User: The target is a cupin from Micrococcales.

Target sequence: MSAFEVYKVELPAGASTEPHDHLSDEVEDVYAIVRGSGWLVVDEQHTALTVGHFVAVTKESTRYVIAGENGCDLVAICA

Starting binder: QVYYFSMNDDENNEKMVSVLEEFLDVLADGEGNSSKEHKIFIVKIVIGKFKSLEKVLEREIKKEPDAKLKKFRKSIKKLIRRAEKILKELQQ

Modelled complex:
């Protein structure tokens, strides 16, 4: 393992993360929603997110998060 | 904000541990919308990631003992034990 990164991402209402994959770094992401709500978009499929939702996204998938009307905070483990 | 593993940055490593404890707090909480089976899947991945980091730290400490790295490794081992306890409880 050459990298271990942890993100605390705080999205205001209506904000979104950049769509991306992890093919080049072979990182698999695990997300936990810790505040608010939103939508996870993985390869054009939308999943509603609320506190206590957990997601694992494979390195090949393009993913991003869209914050709901009250914002969305999440923790990501990218290793 | 981004927190990443750093061999020589004790303050950053402590912040990383705090955020990882927040992740585990949500896993341990029974109120989420995720199924028990899905939580089991997630926590197994997290344990794997924590164990991989612990192994890297073990190797680096063997190369050059360092009090800050030993402290960080101890924190990671605590996270592993906590995650394993969460897994056991989910499997009950």
């Amino acid at each position: 393992m050459s990298a271990f990164e942890v993100y605390k991402v705080e999205l205001p209402a209506g904000a979104s993360t950049e769509p991306h994959d992890h093919l080049s770094d072979e990182v698999e992401d695990v997300y936990a929603i810790v505040r608010g709500s939103g939508w996870l978009v993985v390869d054009e499929q939308h999943t509603a997110l609320t506190v206590g939702h957990f997601v694992a996204v494979t390195k090949e998938s393009t993913r991003y998060v869209i914050a709901g009307e009250n914002g969305c905070d999440l923790v990501a483990i990218c290793a | 904000q981004v927190y990443y593993f750093s061999m020589n940055d004790d303050e950053n490593n402590e912040k990383m541990v705090s955020v990882l404890e927040e992740f585990l707090d949500v896993l341990a909480d029974g109120e989420g919308n995720s199924s028990k089976e899905h939580k089991i899947f997630i926590v197994k991945i997290v344990i794997g990631k924590f164990k991989s980091l612990e192994k890297v730290l073990e190797r680096e400490i063997k190369k050059e003992p360092d009090a800050k790295l030993k402290k960080f490794r101890k924190s990671i081992k605590k996270l592993i034990r906590r995650a394993e306890k969460i897994l056991k409880e989910l499997q009950q």

All structures here are predicted, and every outcome comes from a computed assessment of the interface, not from measurement.

The first trial is F50E. Phe50, in the binder's second helix, rests against the target's Phe4. What happens?

Reply: The modelled interface deteriorates. Glu50 hardly reaches Phe4, and a charged carboxylate is probably a poor substitute for a ring beside this nonpolar side chain. Phe50 stays.

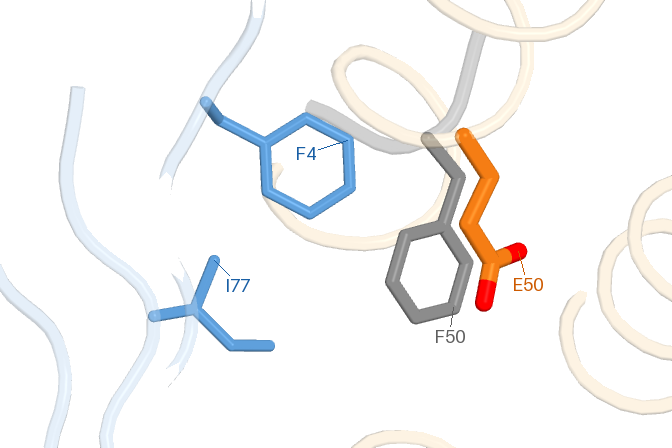
F50E beside the target's Phe4 and Ile77, with the old side chain gray, the new one orange and target residues blue. These views use one predicted model apiece and draw its polar contacts as dashes; the text counts only contacts that most of the models share.

User: What about L20Y? Leu20, in the binder's first helix, lies against the target's Val6 and Ile77.

Reply: It ranks worse than the starting design. Tyr20 touches the same pair, but the binder's Phe50 loses the target's Phe4. The larger ring may crowd this hydrophobic patch.

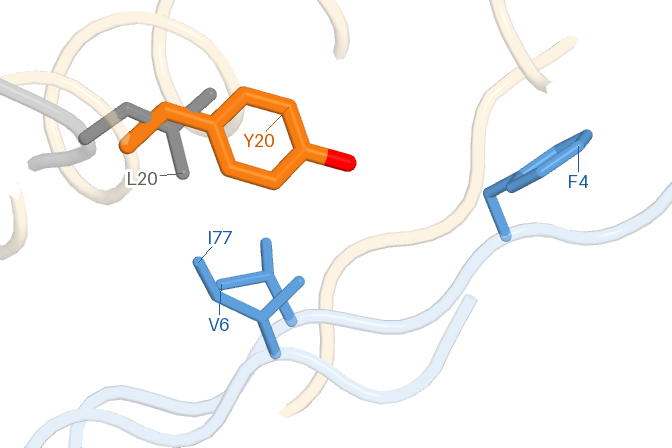
L20Y with the target's Phe4, Val6 and Ile77.

User: G32L changes a binder loop glycine that only grazes the target's Val51 and Gly52.

Reply: The mutation is predicted to be neutral. Leu32 now sits against both residues, but the added contact brings no evident gain, and it is not kept.

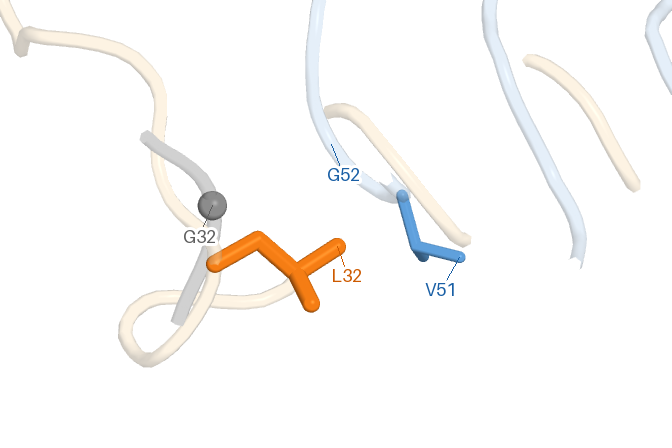
G32L with the target's Val51 and Gly52.

User: And V19L? The binder's Val19, in the first helix, contacts the target's Val6, Lys8 and Val75.

Reply: Predicted affinity increases, making this the current lead. Leu19 has the same partners, so it may simply fill the space more snugly. Leucine also suits a helix better than valine does.

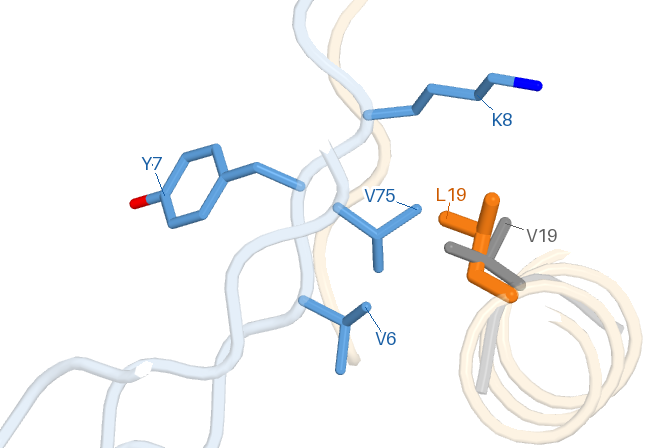
V19L with the target's Val6, Tyr7, Lys8 and Val75.

User: In the same helix, Glu22 forms a salt bridge with the target's Lys8 and touches its Val34 and Val75. How does E22Q fare?

Reply: It ranks about level with the current lead. Gln22 retains only the Val34 contact, which suggests the salt bridge is dispensable. Glu22 remains.

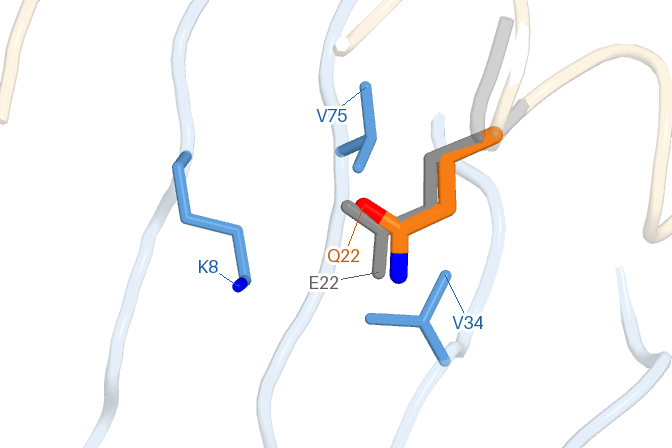
E22Q with the target's Lys8, Val34 and Val75.

User: Y4R is in the binder's N-terminal strand, where Tyr4 leans on the target's Tyr7.

Reply: The modelled interface improves, and Arg4 joins Leu19 in the current lead. It still meets Tyr7 and adds a salt bridge to the target's Glu5. The binder's Gln1 and Tyr3 also gain backbone hydrogen bonds to the target's Glu10 and Lys8, and its Val2 meets the target's Val9. Closer strand pairing may matter as much as the charge.

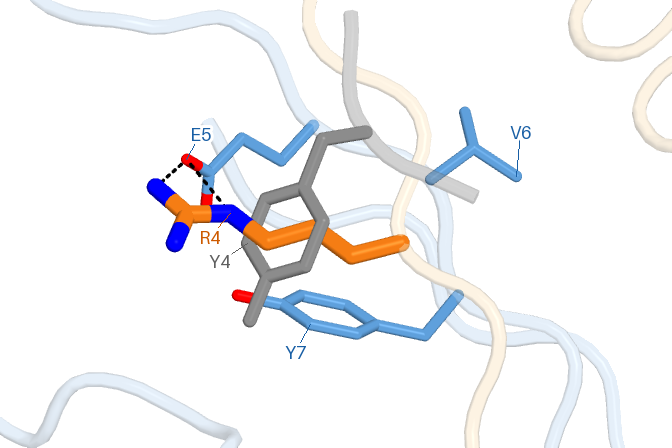
Y4R with the target's Glu5, Val6 and Tyr7.

User: What does N33P do? Asn33, in the binder's loop, hydrogen-bonds to the target's Thr50.

Reply: This design is more likely to bind, by the model, and becomes the current lead. Pro33 gives up that bond and nestles against the target's Val51, Gly52 and His53. Its ring offers nonpolar surface and may stiffen the loop in a useful shape.

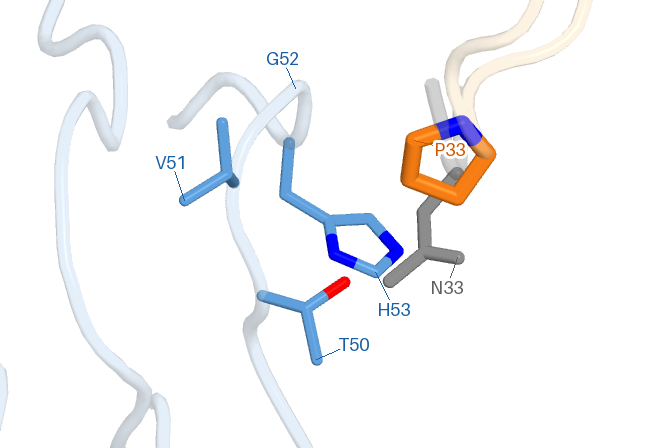
N33P with the target's Thr50, Val51, Gly52 and His53.

User: Leu27, in the binder's first helix, touches the target's Phe54. What comes of L27W?

Reply: Predicted affinity decreases sharply. Trp27 still touches Phe54, but the binder's Ser34 loses its contact with that ring and its hydrogen bond to the target's Gly52 backbone. The bulky indole probably disturbs the neighboring loop.

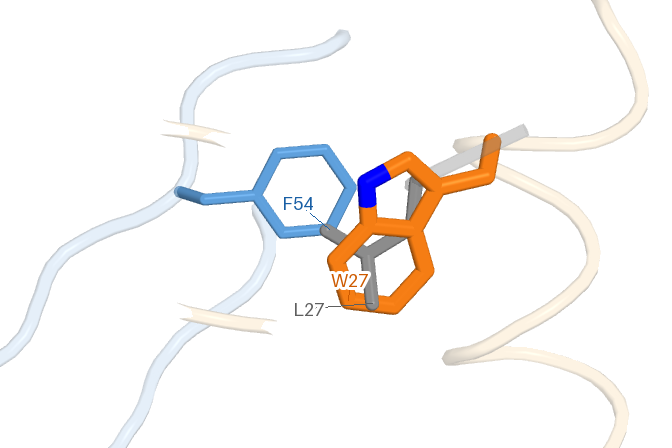
L27W with the target's Phe54.

User: And F5Y? The binder's Phe5 makes a backbone hydrogen bond with the target's Val6.

Reply: The ranking is essentially unchanged. Tyr5 makes the same bond, which needs no help from the added hydroxyl. Phe5 stays.

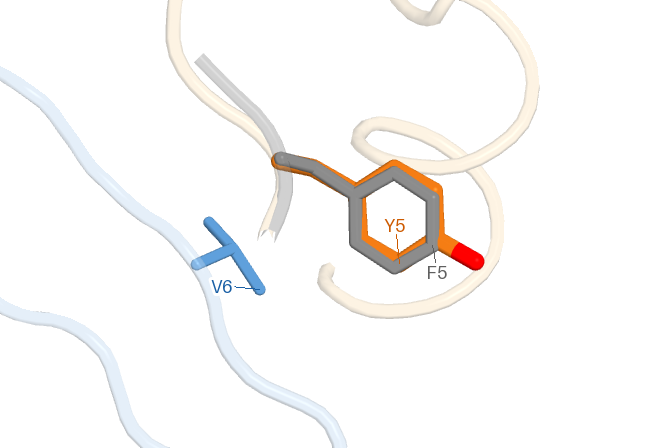
F5Y with the target's Val6.

User: L27M again replaces the binder leucine that rests on the target's Phe54.

Reply: This one is predicted to be neutral, so Leu27 stays. Met27 preserves the contact, and its flexible, leucine-sized chain presumably fits where tryptophan struggles.

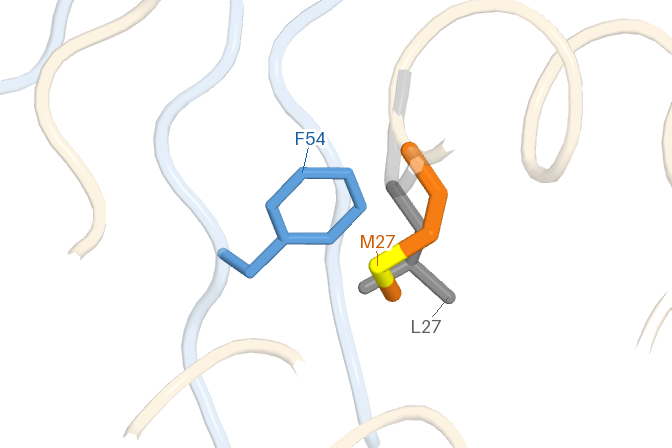
L27M with the target's Phe54.

User: How about R4H? In the current lead, the binder's Arg4 lies against the target's Tyr7, though its salt bridge no longer appears.

Reply: Predicted affinity holds steady. His4 touches Tyr7 and hydrogen-bonds to the target's Glu5, so a full positive charge seems unnecessary. Arg4 is retained.

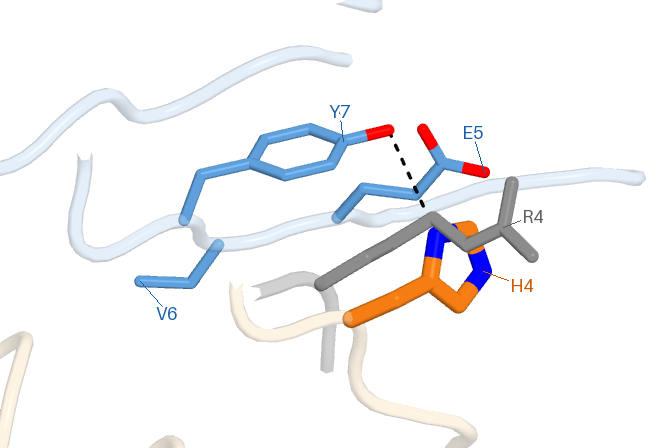
R4H with the target's Glu5, Val6 and Tyr7.

User: V46Y is in the binder's second helix, where Val46 meets the target's Ile77.

Reply: The modelled interface deteriorates badly. Tyr46 touches the target's Val30 and Ile77 and even hydrogen-bonds to the Ile77 backbone, while the binder's strand slips two residues along its partner. The ring is probably too large here, whatever contacts it adds.

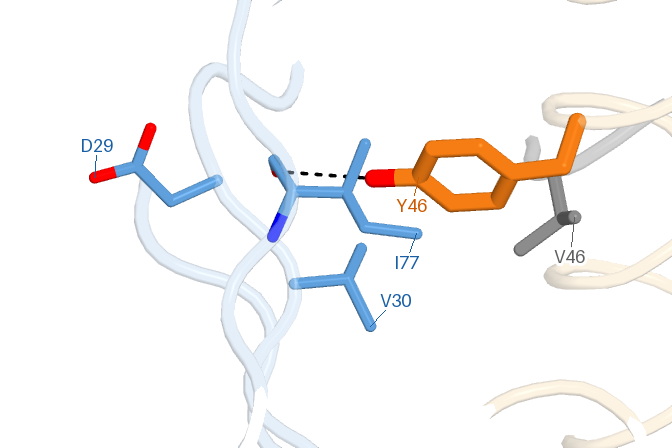
V46Y with the target's Asp29, Val30 and Ile77.

User: F5A removes the ring from binder Phe5, whose backbone pairs with the target's Val6. Does that matter?

Reply: The design ranks about the same and is not adopted. Ala5 pairs with the target's Phe4 instead, as the strand makes the same two-residue slip. Neither the ring nor the exact register seems essential, so slippage alone is unlikely to explain the V46Y result.

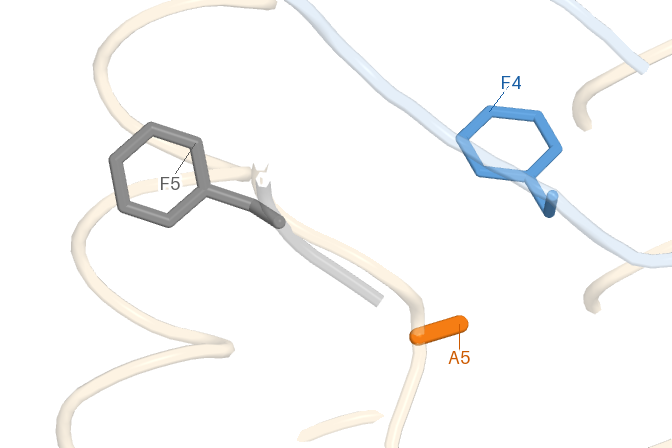
F5A with the target's Phe4, the old binder laid onto the new pose.

User: What about L20A? The binder's Leu20 now contacts the target's Phe4, Val6 and Ile77.

Reply: The mutation is predicted to be neutral, and Leu20 stays. Ala20 only brushes Val6, although nearby binder residues pick up contacts, including Leu19 with the target's Tyr7. The helix may settle to compensate, making a smaller side chain easier to accommodate than a larger one.

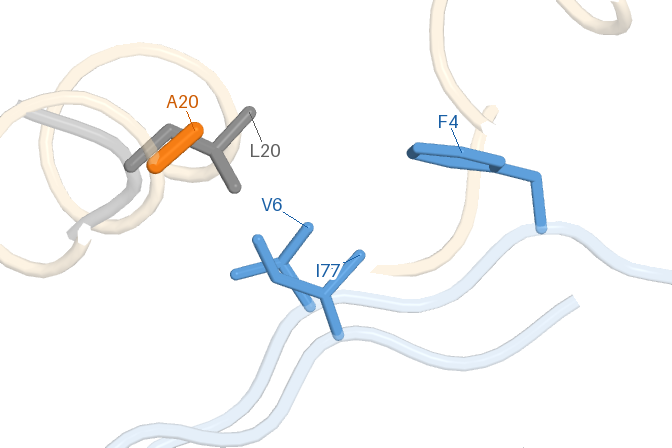
L20A with the target's Phe4, Val6 and Ile77.

User: His38, in the binder's second helix, hydrogen-bonds to the backbone of the target's Phe54. What happens with H38M?

Reply: By the model, binding is about as likely as before. Met38 finds no lasting partner, and the binder's Lys39 also leaves Phe54, so these contacts apparently contribute little. The current lead stands.

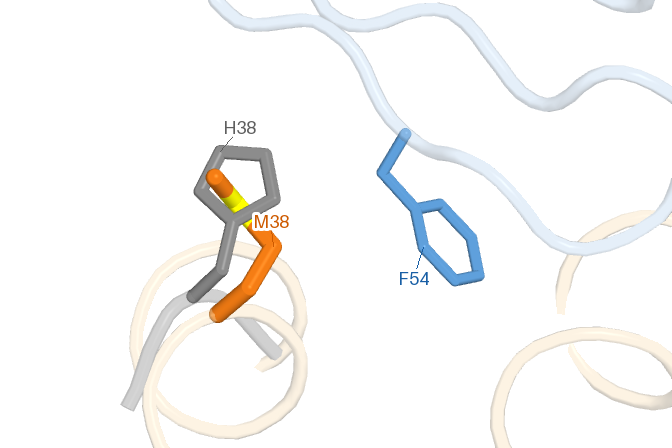
H38M with the target's Phe54.

User: L20W puts tryptophan in place of the binder leucine touching the target's Phe4, Val6 and Ile77.

Reply: It ranks far worse. Trp20 keeps Val6 and Ile77 but loses Phe4, and the binder's strand slips. Since alanine is tolerated and tyrosine is not, excess bulk is the likely cause.

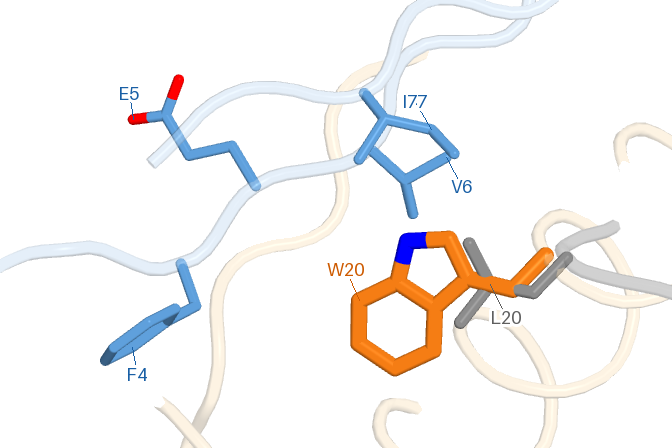
L20W with the target's Phe4, Glu5, Val6 and Ile77.

User: And L27P, at the binder leucine beside the target's Phe54?

Reply: It is predicted to be strongly deleterious. Pro27 scarcely reaches the target's Gly52 and Phe54. Proline lacks the backbone hydrogen donor a helix needs, so it probably distorts the first helix as well as giving up leucine's packing.

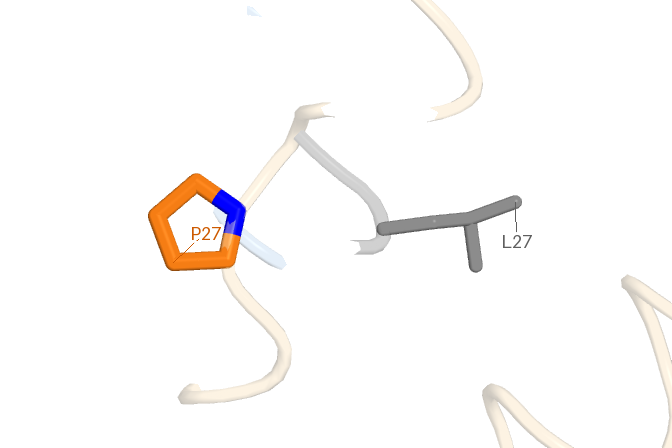
L27P, with the old binder laid onto the new pose and no target residue near enough to draw.

User: Which design is best overall?

Reply: The one carrying V19L, Y4R and N33P. It ranks far better than the start, and its interface is predicted with confidence.

Final binder: QVYRFSMNDDENNEKMVSLLEEFLDVLADGEGPSSKEHKIFIVKIVIGKFKSLEKVLEREIKKEPDAKLKKFRKSIKKLIRRAEKILKELQQ

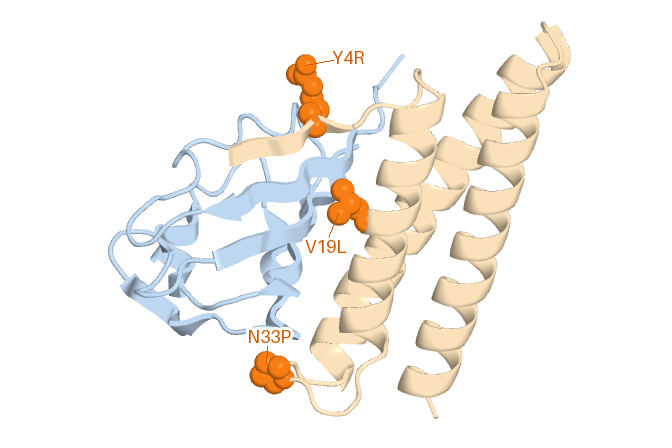
The final complex, with the target pale blue, the binder pale orange and side chains that differ from the start as orange spheres.

User: What does this target want from a binder?

Reply: The predictions favor nonpolar side chains of the right size against the target's Phe4, Val6, Phe54, Val75 and Ile77. On the binder, that means leucine over valine at 19, leucine or methionine at 27, the compact Val46, and phenylalanine over glutamate at 50. Position 20 accepts leucine or alanine. The binder's Phe23 spans much of this surface, although no trial tests it.

Around that core, the model favors proline at binder loop position 33 and an N-terminal strand paired with the target's backbone, with arginine or histidine at binder position 4 near the target's Glu5 and Tyr7. Binder positions 5, 22, 32 and 38 tolerate the substitutions tried.

The predictions argue against large aromatics at binder positions 20, 27 and 46, proline at helical position 27, and a negative charge at 50. Fit appears to matter more than extra contacts.